# Side-chain changes in a nanobody directed at a bacterial DUF1844 protein

The target is a bacterial DUF1844 domain-containing protein.

Target sequence: MEEKLEDKELFKIMFMQLIYTLQNAAVMQLGKVMNPMTNKIEKNLEQAKGTIEMLRMLKAKTAGNLEKQEQEMLDQVVLMLQLNYADEVARDKKNAELKPEVKKEEEKK

Starting nanobody, numbered sequentially along the chain: QVQLQESGGGLVQAGGSLRLSCAASGNTSSINSVGWYRQAPGKEREFVAAITWRGITKYADSVKGRFTISRDNAKNTVYLQMNSLKPEDTAVYYCASGLNGYWGQGTQVTVSS

Here is the predicted structure of the unmutated complex.
């Protein structure tokens, strides 16, 4: 099927929506926002790492085939998720050293 | 909703220093990381530096050793100390919330030779 100008713009929008969807999943898995389906913070760093690796895979498989806006978005999303993952790993190491019962309100404000 | 406000830009001679500030207001409890980006006329926007809530930092290679990012969580403010400035650093500098897509309006930095 021949690619048309309308398809190129549509596919760019769809690609960026896919990246947003994966970003949002990782943000929830990092514990940064509440899961709207459960109304709970559902932090899971193993799942977050997996979602970030999926984004890294997309970056690798699309190399040389993205428009500038798509490439910039994907690069920024991967970078910032990786940094925040490292931040959450550091938080968990500190909490393990302090024992879980040290603070009566472990939930965020 | 989060609002980001940059300040501290200006005109400076090469070799000089500036300190940029990014002040956050609104629902700031959702901000865990802040990044600085810059865009020179006719160029693509590029990453400069980022800092997480706990102080993990990352720098673009072009600014390592010259720029330092820091934060004051009590003031909800992130700083970019820019030393040994070069004409190539001339750009509009933007701060952005790293996970939420909020951007400031930008502040102009001009480095004259």
């Amino acid at each position: 099927m021949e690619e048309k100008l309308e398809d190129k713009e549509l596919f760019k929008i769809m690609f960026m929506q896919l990246i947003y969807t994966l970003q949002n999943a990782a943000v929830m898995q990092l514990g940064k926002v509440m899961n709207p389906m459960t109304n709970k913070i559902e932090k899971n760093l193993e799942q977050a790492k997996g979602t970030i690796e999926m984004l890294r895979m997309l970056k690798a498989k699309t190399a040389g085939n993205l428009e500038k806006q798509e490439q910039e978005m994907l690069d920024q999303v991967v970078l910032m998720l990786q940094l925040n993952y490292a931040d959450e790993v550091a938080r968990d190491k500190k909490n393990a050293e302090l024992k879980p019962e040290v603070k009566k309100e472990e939930e965020k404000k | 909703q989060v609002q980001l406000q940059e300040s501290g830009g200006g005109l400076v001679q090469a070799g000089g220093s500036l300190r940029l500030s990014c002040a956050a207001s609104g629902n700031t409890s959702s901000i865990n990381s802040v990044g600085w980006y810059r865009q020179a006329p006719g160029k693509e926007r590029e990453f400069v530096a980022a800092i997480t809530w706990r102080g993990i930092t990352k720098y673009a290679d072009s600014v390592k050793g010259r720029f330092t990012i820091s934060r004051d969580n009590a003031k909800n403010t992130v700083y970019l100390q820019m030393n040994s400035l070069k004409p190539e650093d001339t750009a509009v500098y933007y701060c952005a919330s790293g996970l939420n897509g909020y951007w400031g309006q930008g502040t102009q930095v001009t480095v004259s030779s």

All structures and outcomes described here come from computation, not from experiment.

## The CDR2 loop and target Asp87

The first step changes the starting design, which serves as the initial baseline, by Thr52Arg. Binder Thr52 rests against target Leu83 and Asp87 and hydrogen-bonds to the latter. The variant is predicted to bind far worse. It has no reliable placement on the target, which suggests that arginine is too long here, even though its charge complements Asp87.

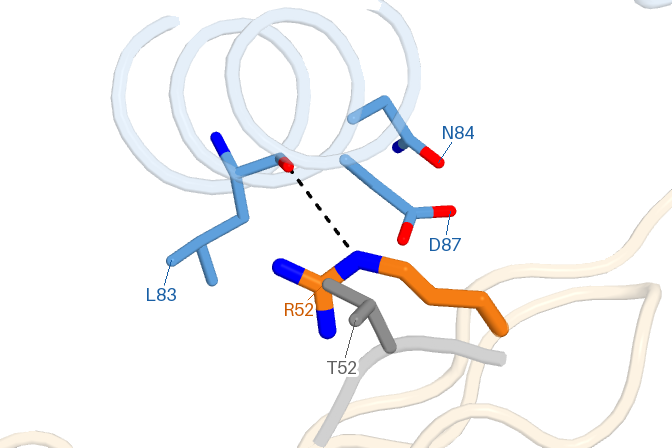
Thr52Arg near target Leu83, Asn84 and Asp87, with the old side chain in gray, the new one in orange and target residues in blue. Here and below, any dashes link polar atoms that lie close in one sampled model; only those that persist from model to model count as bonds in the text.

Arg54Lys alters a binder residue that forms a salt bridge and a backbone hydrogen bond with target Asp87 and lies against the like-charged Arg91. In predicted binding, the baseline holds a large advantage. The variant's docking is uncertain. Since lysine keeps the charge, arginine's reach or its flat guanidinium group may matter.

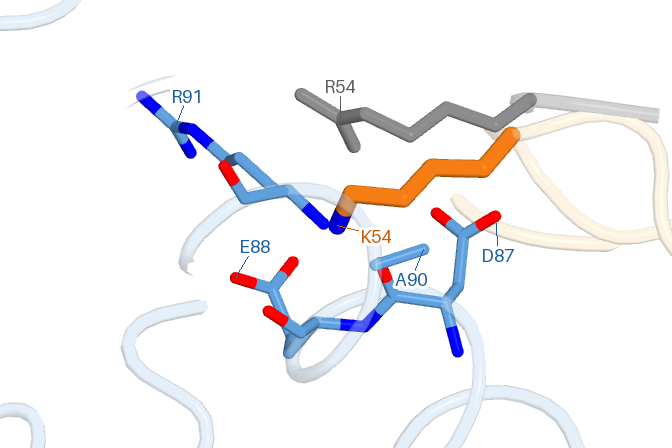
Arg54Lys, superimposed on the baseline pose, near target Asp87, Glu88 and Arg91.

## CDR1 and target Asn84

Ser33His replaces a small binder side chain that hydrogen-bonds to target Asn84. The variant is modelled as a far weaker binder. No dependable complex emerges, perhaps because the ring cannot fit where the serine sits.

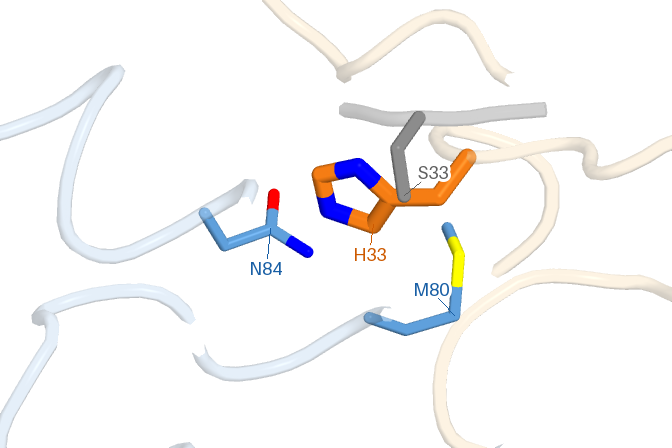
Ser33His beside target Met80 and Asn84.

Ser33Leu exchanges the same hydrogen-bonding serine for a hydrophobic residue. With this change, the nanobody is expected to bind more loosely. Leu33 meets target Met80 and Leu83, but the bond to Asn84 disappears, as do the contacts of binder Asn32 with target Lys32 and binder Leu99 with target Val27. The new packing apparently fails to repay these losses.

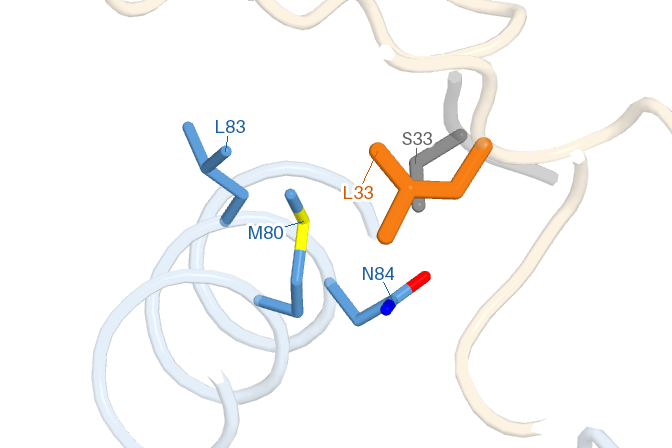
Ser33Leu among target Met80, Leu83 and Asn84.

Ser33Asn offers target Asn84 an amide in place of the serine hydroxyl. The computed complex is far less stable. Its geometry is unresolved, so an ability to hydrogen-bond seems insufficient without serine's small size.

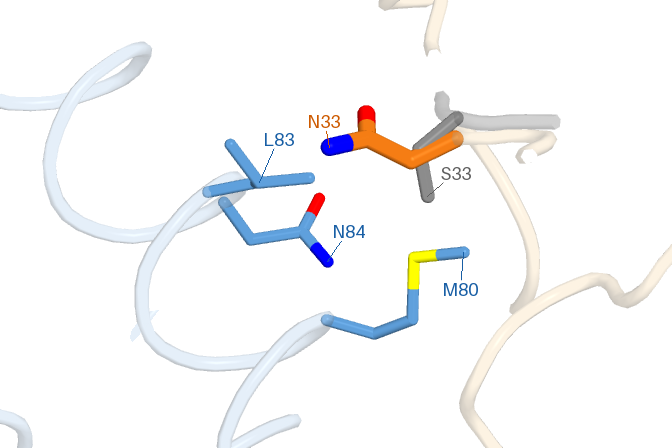
Ser33Asn with target Met80, Leu83 and Asn84.

## Around target Met80 and Leu83

Ala50Trp enlarges a CDR2 residue whose methyl group touches target Met80. In silico, this should lower affinity sharply. The variant finds no convincing orientation, plausibly because the indole holds two closely fitting surfaces apart.

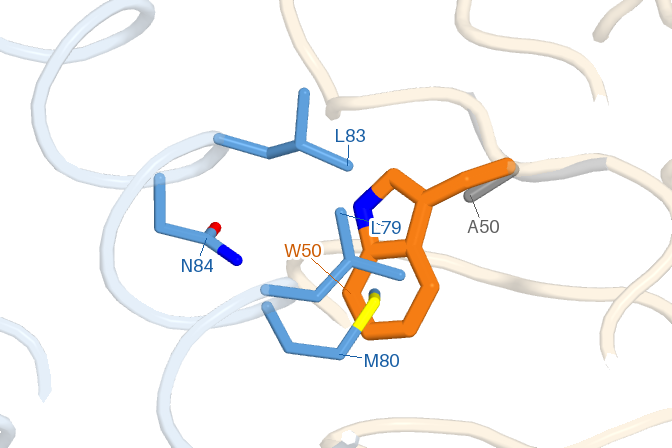
Ala50Trp, overlaid on the baseline pose, with target Leu79, Met80, Leu83 and Asn84.

Leu99Thr shortens the CDR3 residue that nestles among target Val27, Lys32, Met80, Leu81 and Asn84. The variant is predicted to bind worse. Its contacts cannot be assigned with confidence, but a smaller, more polar side chain probably fills this largely hydrophobic patch poorly.

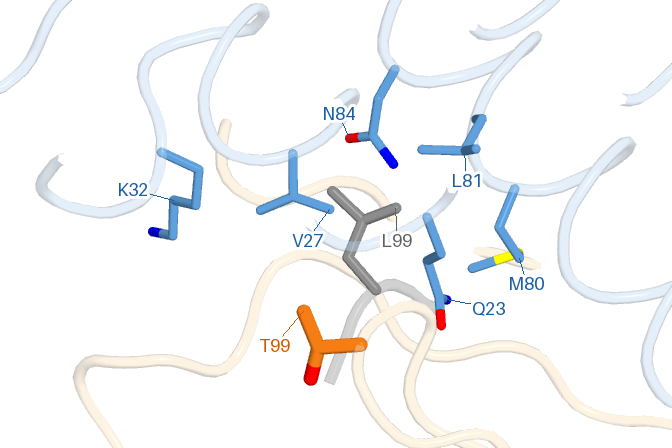
Leu99Thr amid target Val27, Lys32, Met80, Leu81 and Asn84.

Ser33Tyr moves the hydroxyl that bonds to target Asn84 onto the end of an aromatic ring. The computed comparison strongly favors the baseline. No clear binding mode remains, consistent with the crowding inferred for other larger residues here.

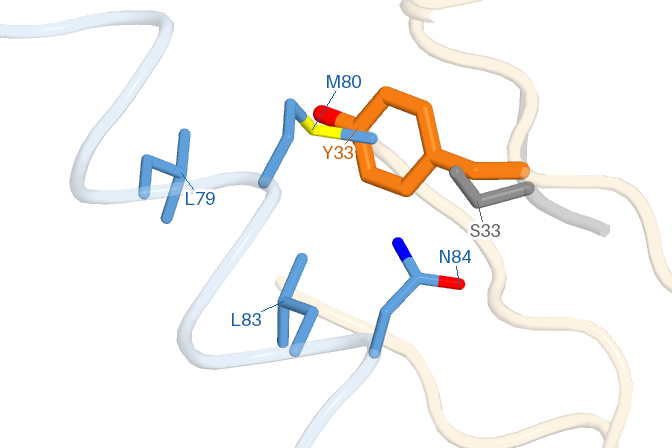
Ser33Tyr, placed on the baseline pose, near target Leu79, Met80, Leu83 and Asn84.

## Along CDR1 and CDR2

Ile56Tyr changes a CDR2 residue lying against target Ala86 and Asp87. The result is a weaker binder by prediction. Its position on the target is uncertain, though a compact aliphatic group may suit this helix surface better than a long aromatic one.

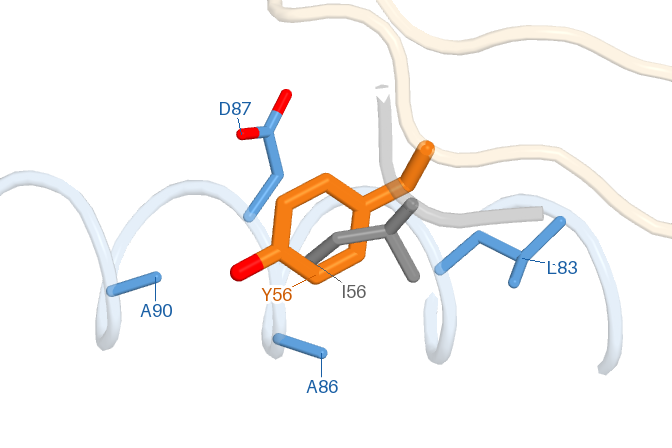
Ile56Tyr near target Leu83, Ala86, Asp87 and Ala90.

Ser29Pro restricts the CDR1 backbone at a residue with no persistent target contact. The nanobody is expected to bind about as before. Proline likewise makes no lasting contact, which may explain the tolerance, although binder Asn32 no longer touches target Lys32. The change is not retained.

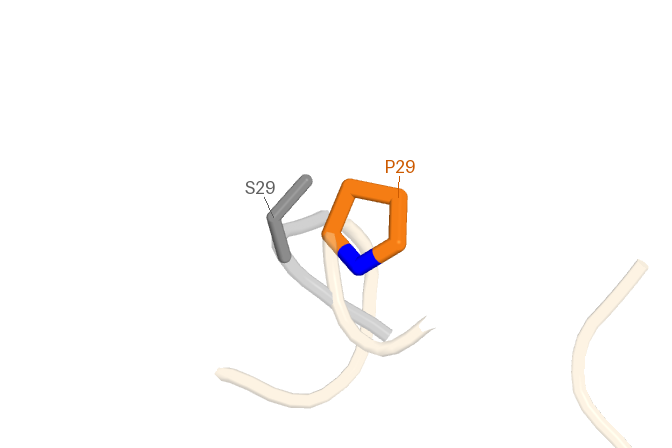
Ser29Pro, with no target residue near enough to be shown.

Thr52Tyr puts a ring where the binder's threonine touches target Leu83 and bonds to Asp87. Following this change, the modelled complex is much less stable. As with arginine, no trustworthy arrangement is found, and excess bulk is a likely cause.

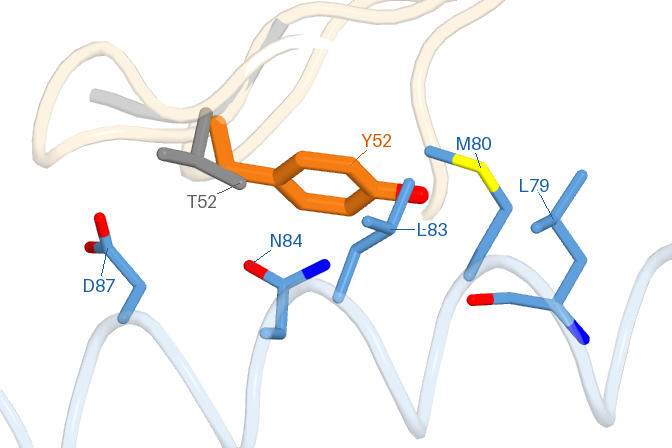
Thr52Tyr, superimposed on the baseline pose, with target Met80, Leu83, Asn84 and Asp87.

Asn32Asp converts the binder amide that leans on target Lys32 into a carboxylate. In silico, this should raise affinity. Asp32 keeps the contact and adds a salt bridge to the lysine, so the gain probably comes from complementary charge at almost no cost in shape. This variant becomes the baseline.

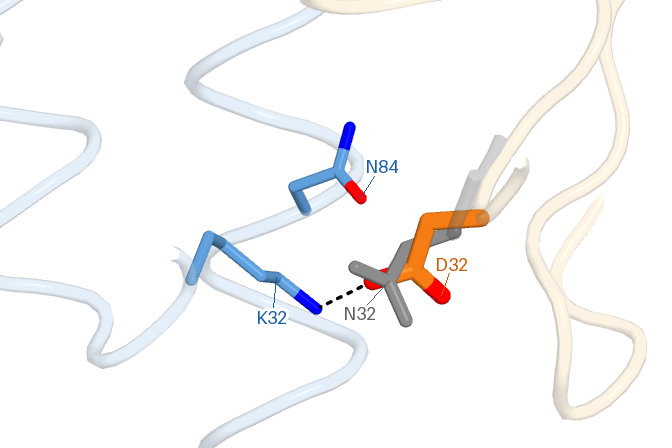
Binder Asn32Asp beside target Lys32 and Asn84.

Arg54Ser trims a binder arginine that, in the new baseline, forms salt bridges with target Asp87 and Glu88, touches Arg91 and approaches the positive charge of Lys32. The variant is predicted to bind worse. Ser54 hydrogen-bonds to Asp87 through both side chain and backbone, but the salt bridges vanish and binder Ile56 loses touch with Asp87. Arginine's attractions evidently outweigh any repulsion from its basic neighbors.

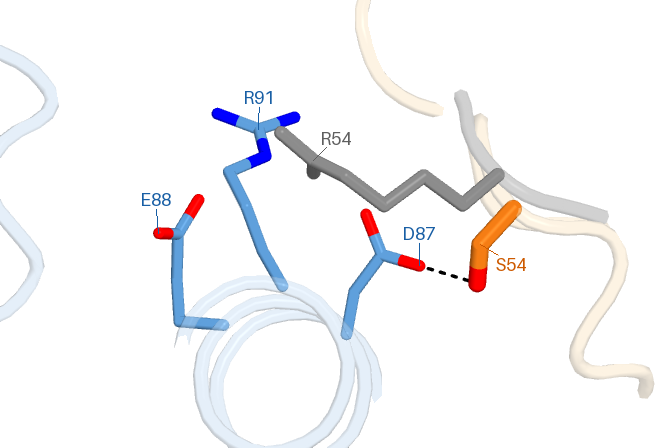
Arg54Ser near target Asp87, Glu88 and Arg91.

## The loops facing target Lys32, Asn84 and Asp87

Leu99Asn brings a binder amide to the site where leucine contacts target Val27, Lys32, Met80, Leu81 and Asn84. Predicted binding favors the baseline. Asn99 only grazes Val27 and Lys32. Together with the threonine result, this points to a need for hydrophobic bulk.

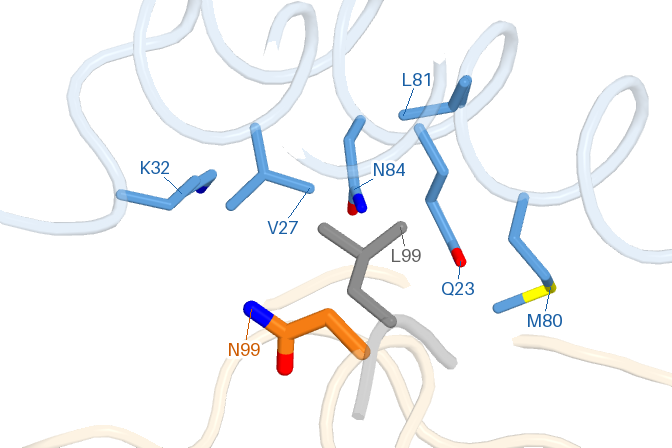
Leu99Asn with target Val27, Lys32, Met80, Leu81 and Asn84.

The next step repeats Ser33Asn on the baseline carrying Asp32, where the serine still bonds to target Asn84. The variant is again computed to be a far weaker binder. It lacks a well-defined pose, so the neighboring aspartate does not seem to relax the constraint on position 33.

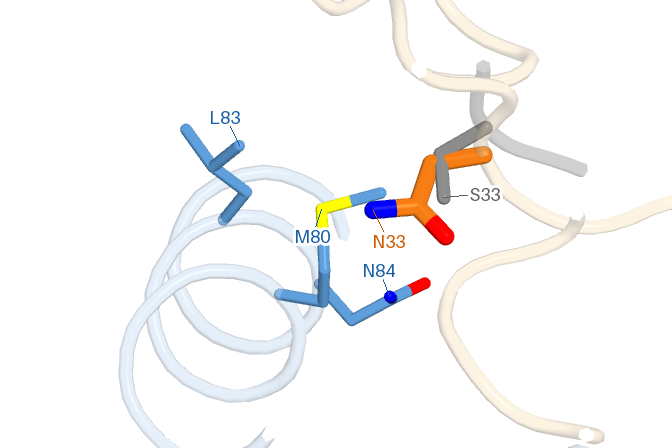
Ser33Asn alongside target Met80, Leu83 and Asn84.

Thr52Asn substitutes a polar residue of similar size for the binder threonine that contacts target Leu83 and Asp87. The nanobody is then expected to bind much more loosely. Asn52 touches Leu83 and hydrogen-bonds to target Asn84 and Asp87, but the nanobody shifts. Binder Ser33 now meets target Met80, and binder Ser97 gains a backbone hydrogen bond to target Gln76. Meanwhile, binder Asp32 loses its salt bridge, and binder Glu44 and Ile56 part from target Lys68 and Ala86, respectively. Threonine's particular shape may therefore hold the whole interface in register, a role that extra hydrogen bonds do not replace.

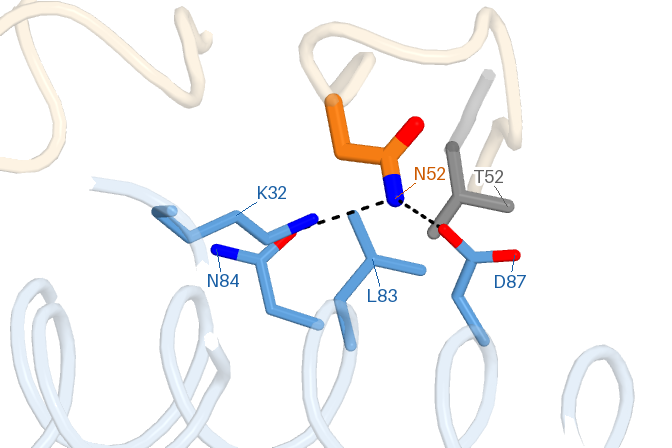
Thr52Asn with target Lys32, Leu83, Asn84 and Asp87.

Trp53Arg replaces a CDR2 aromatic residue that only brushes target Asp87. The resulting complex is predicted to be more stable. Arg53 also makes only marginal contact with Asp87, while binder Ile56 gains contact with target Leu83. The contacts do not clearly explain the improvement, although longer-range attraction to target Asp87 and Glu88 is possible. The change is carried forward.

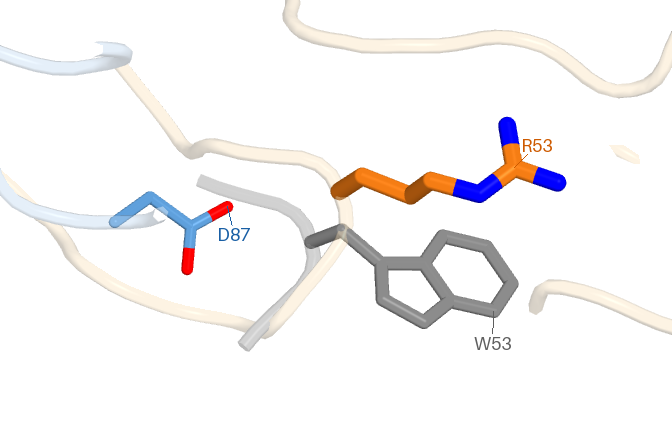
Trp53Arg near target Asp87.

## The interface as a whole

The best design combines Asn32Asp and Trp53Arg. It is predicted to bind far better than the starting nanobody, and its interface is modelled with confidence.

Final sequence: QVQLQESGGGLVQAGGSLRLSCAASGNTSSIDSVGWYRQAPGKEREFVAAITRRGITKYADSVKGRFTISRDNAKNTVYLQMNSLKPEDTAVYYCASGLNGYWGQGTQVTVSS

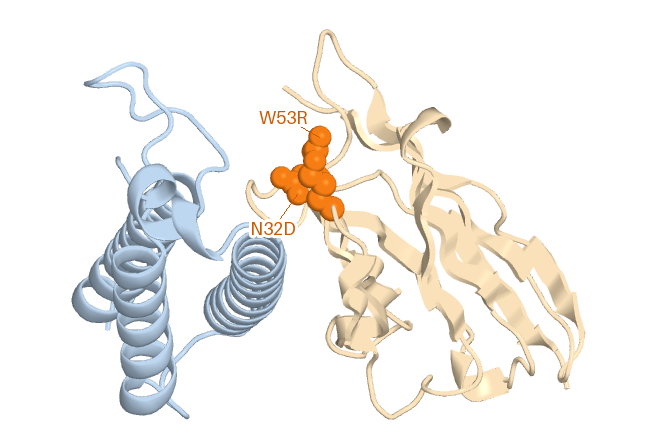
The final complex, with the target in pale blue, the binder in pale orange and the side chains introduced by Asn32Asp and Trp53Arg as orange spheres.

The predictions favor a binder that fits closely against the target helix bearing Met80, Leu83, Asn84 and Asp87. Small binder residues suit the center: serine at 33 to bond with Asn84, alanine at 50 against Met80, and threonine at 52 to bond with Asp87. Aliphatic residues suit the flanks, with leucine at 99 on the patch around target Val27 and Leu81, and isoleucine at 56 beside target Leu83. Binder Tyr37, Glu44, Arg45, Phe47 and Lys58 extend the modelled interface, but their preferences are untested.

Charge is favored where its geometry fits: aspartate at binder position 32 opposite target Lys32, and arginine at 54 opposite target Asp87 and Glu88. Arginine is also preferred to tryptophan at 53, for less certain reasons. The predictions argue against added bulk at 33, 50, 52 or 56, against polar residues at 99, and against assuming that swaps such as Arg54Lys or Thr52Asn are harmless because the chemistry looks similar.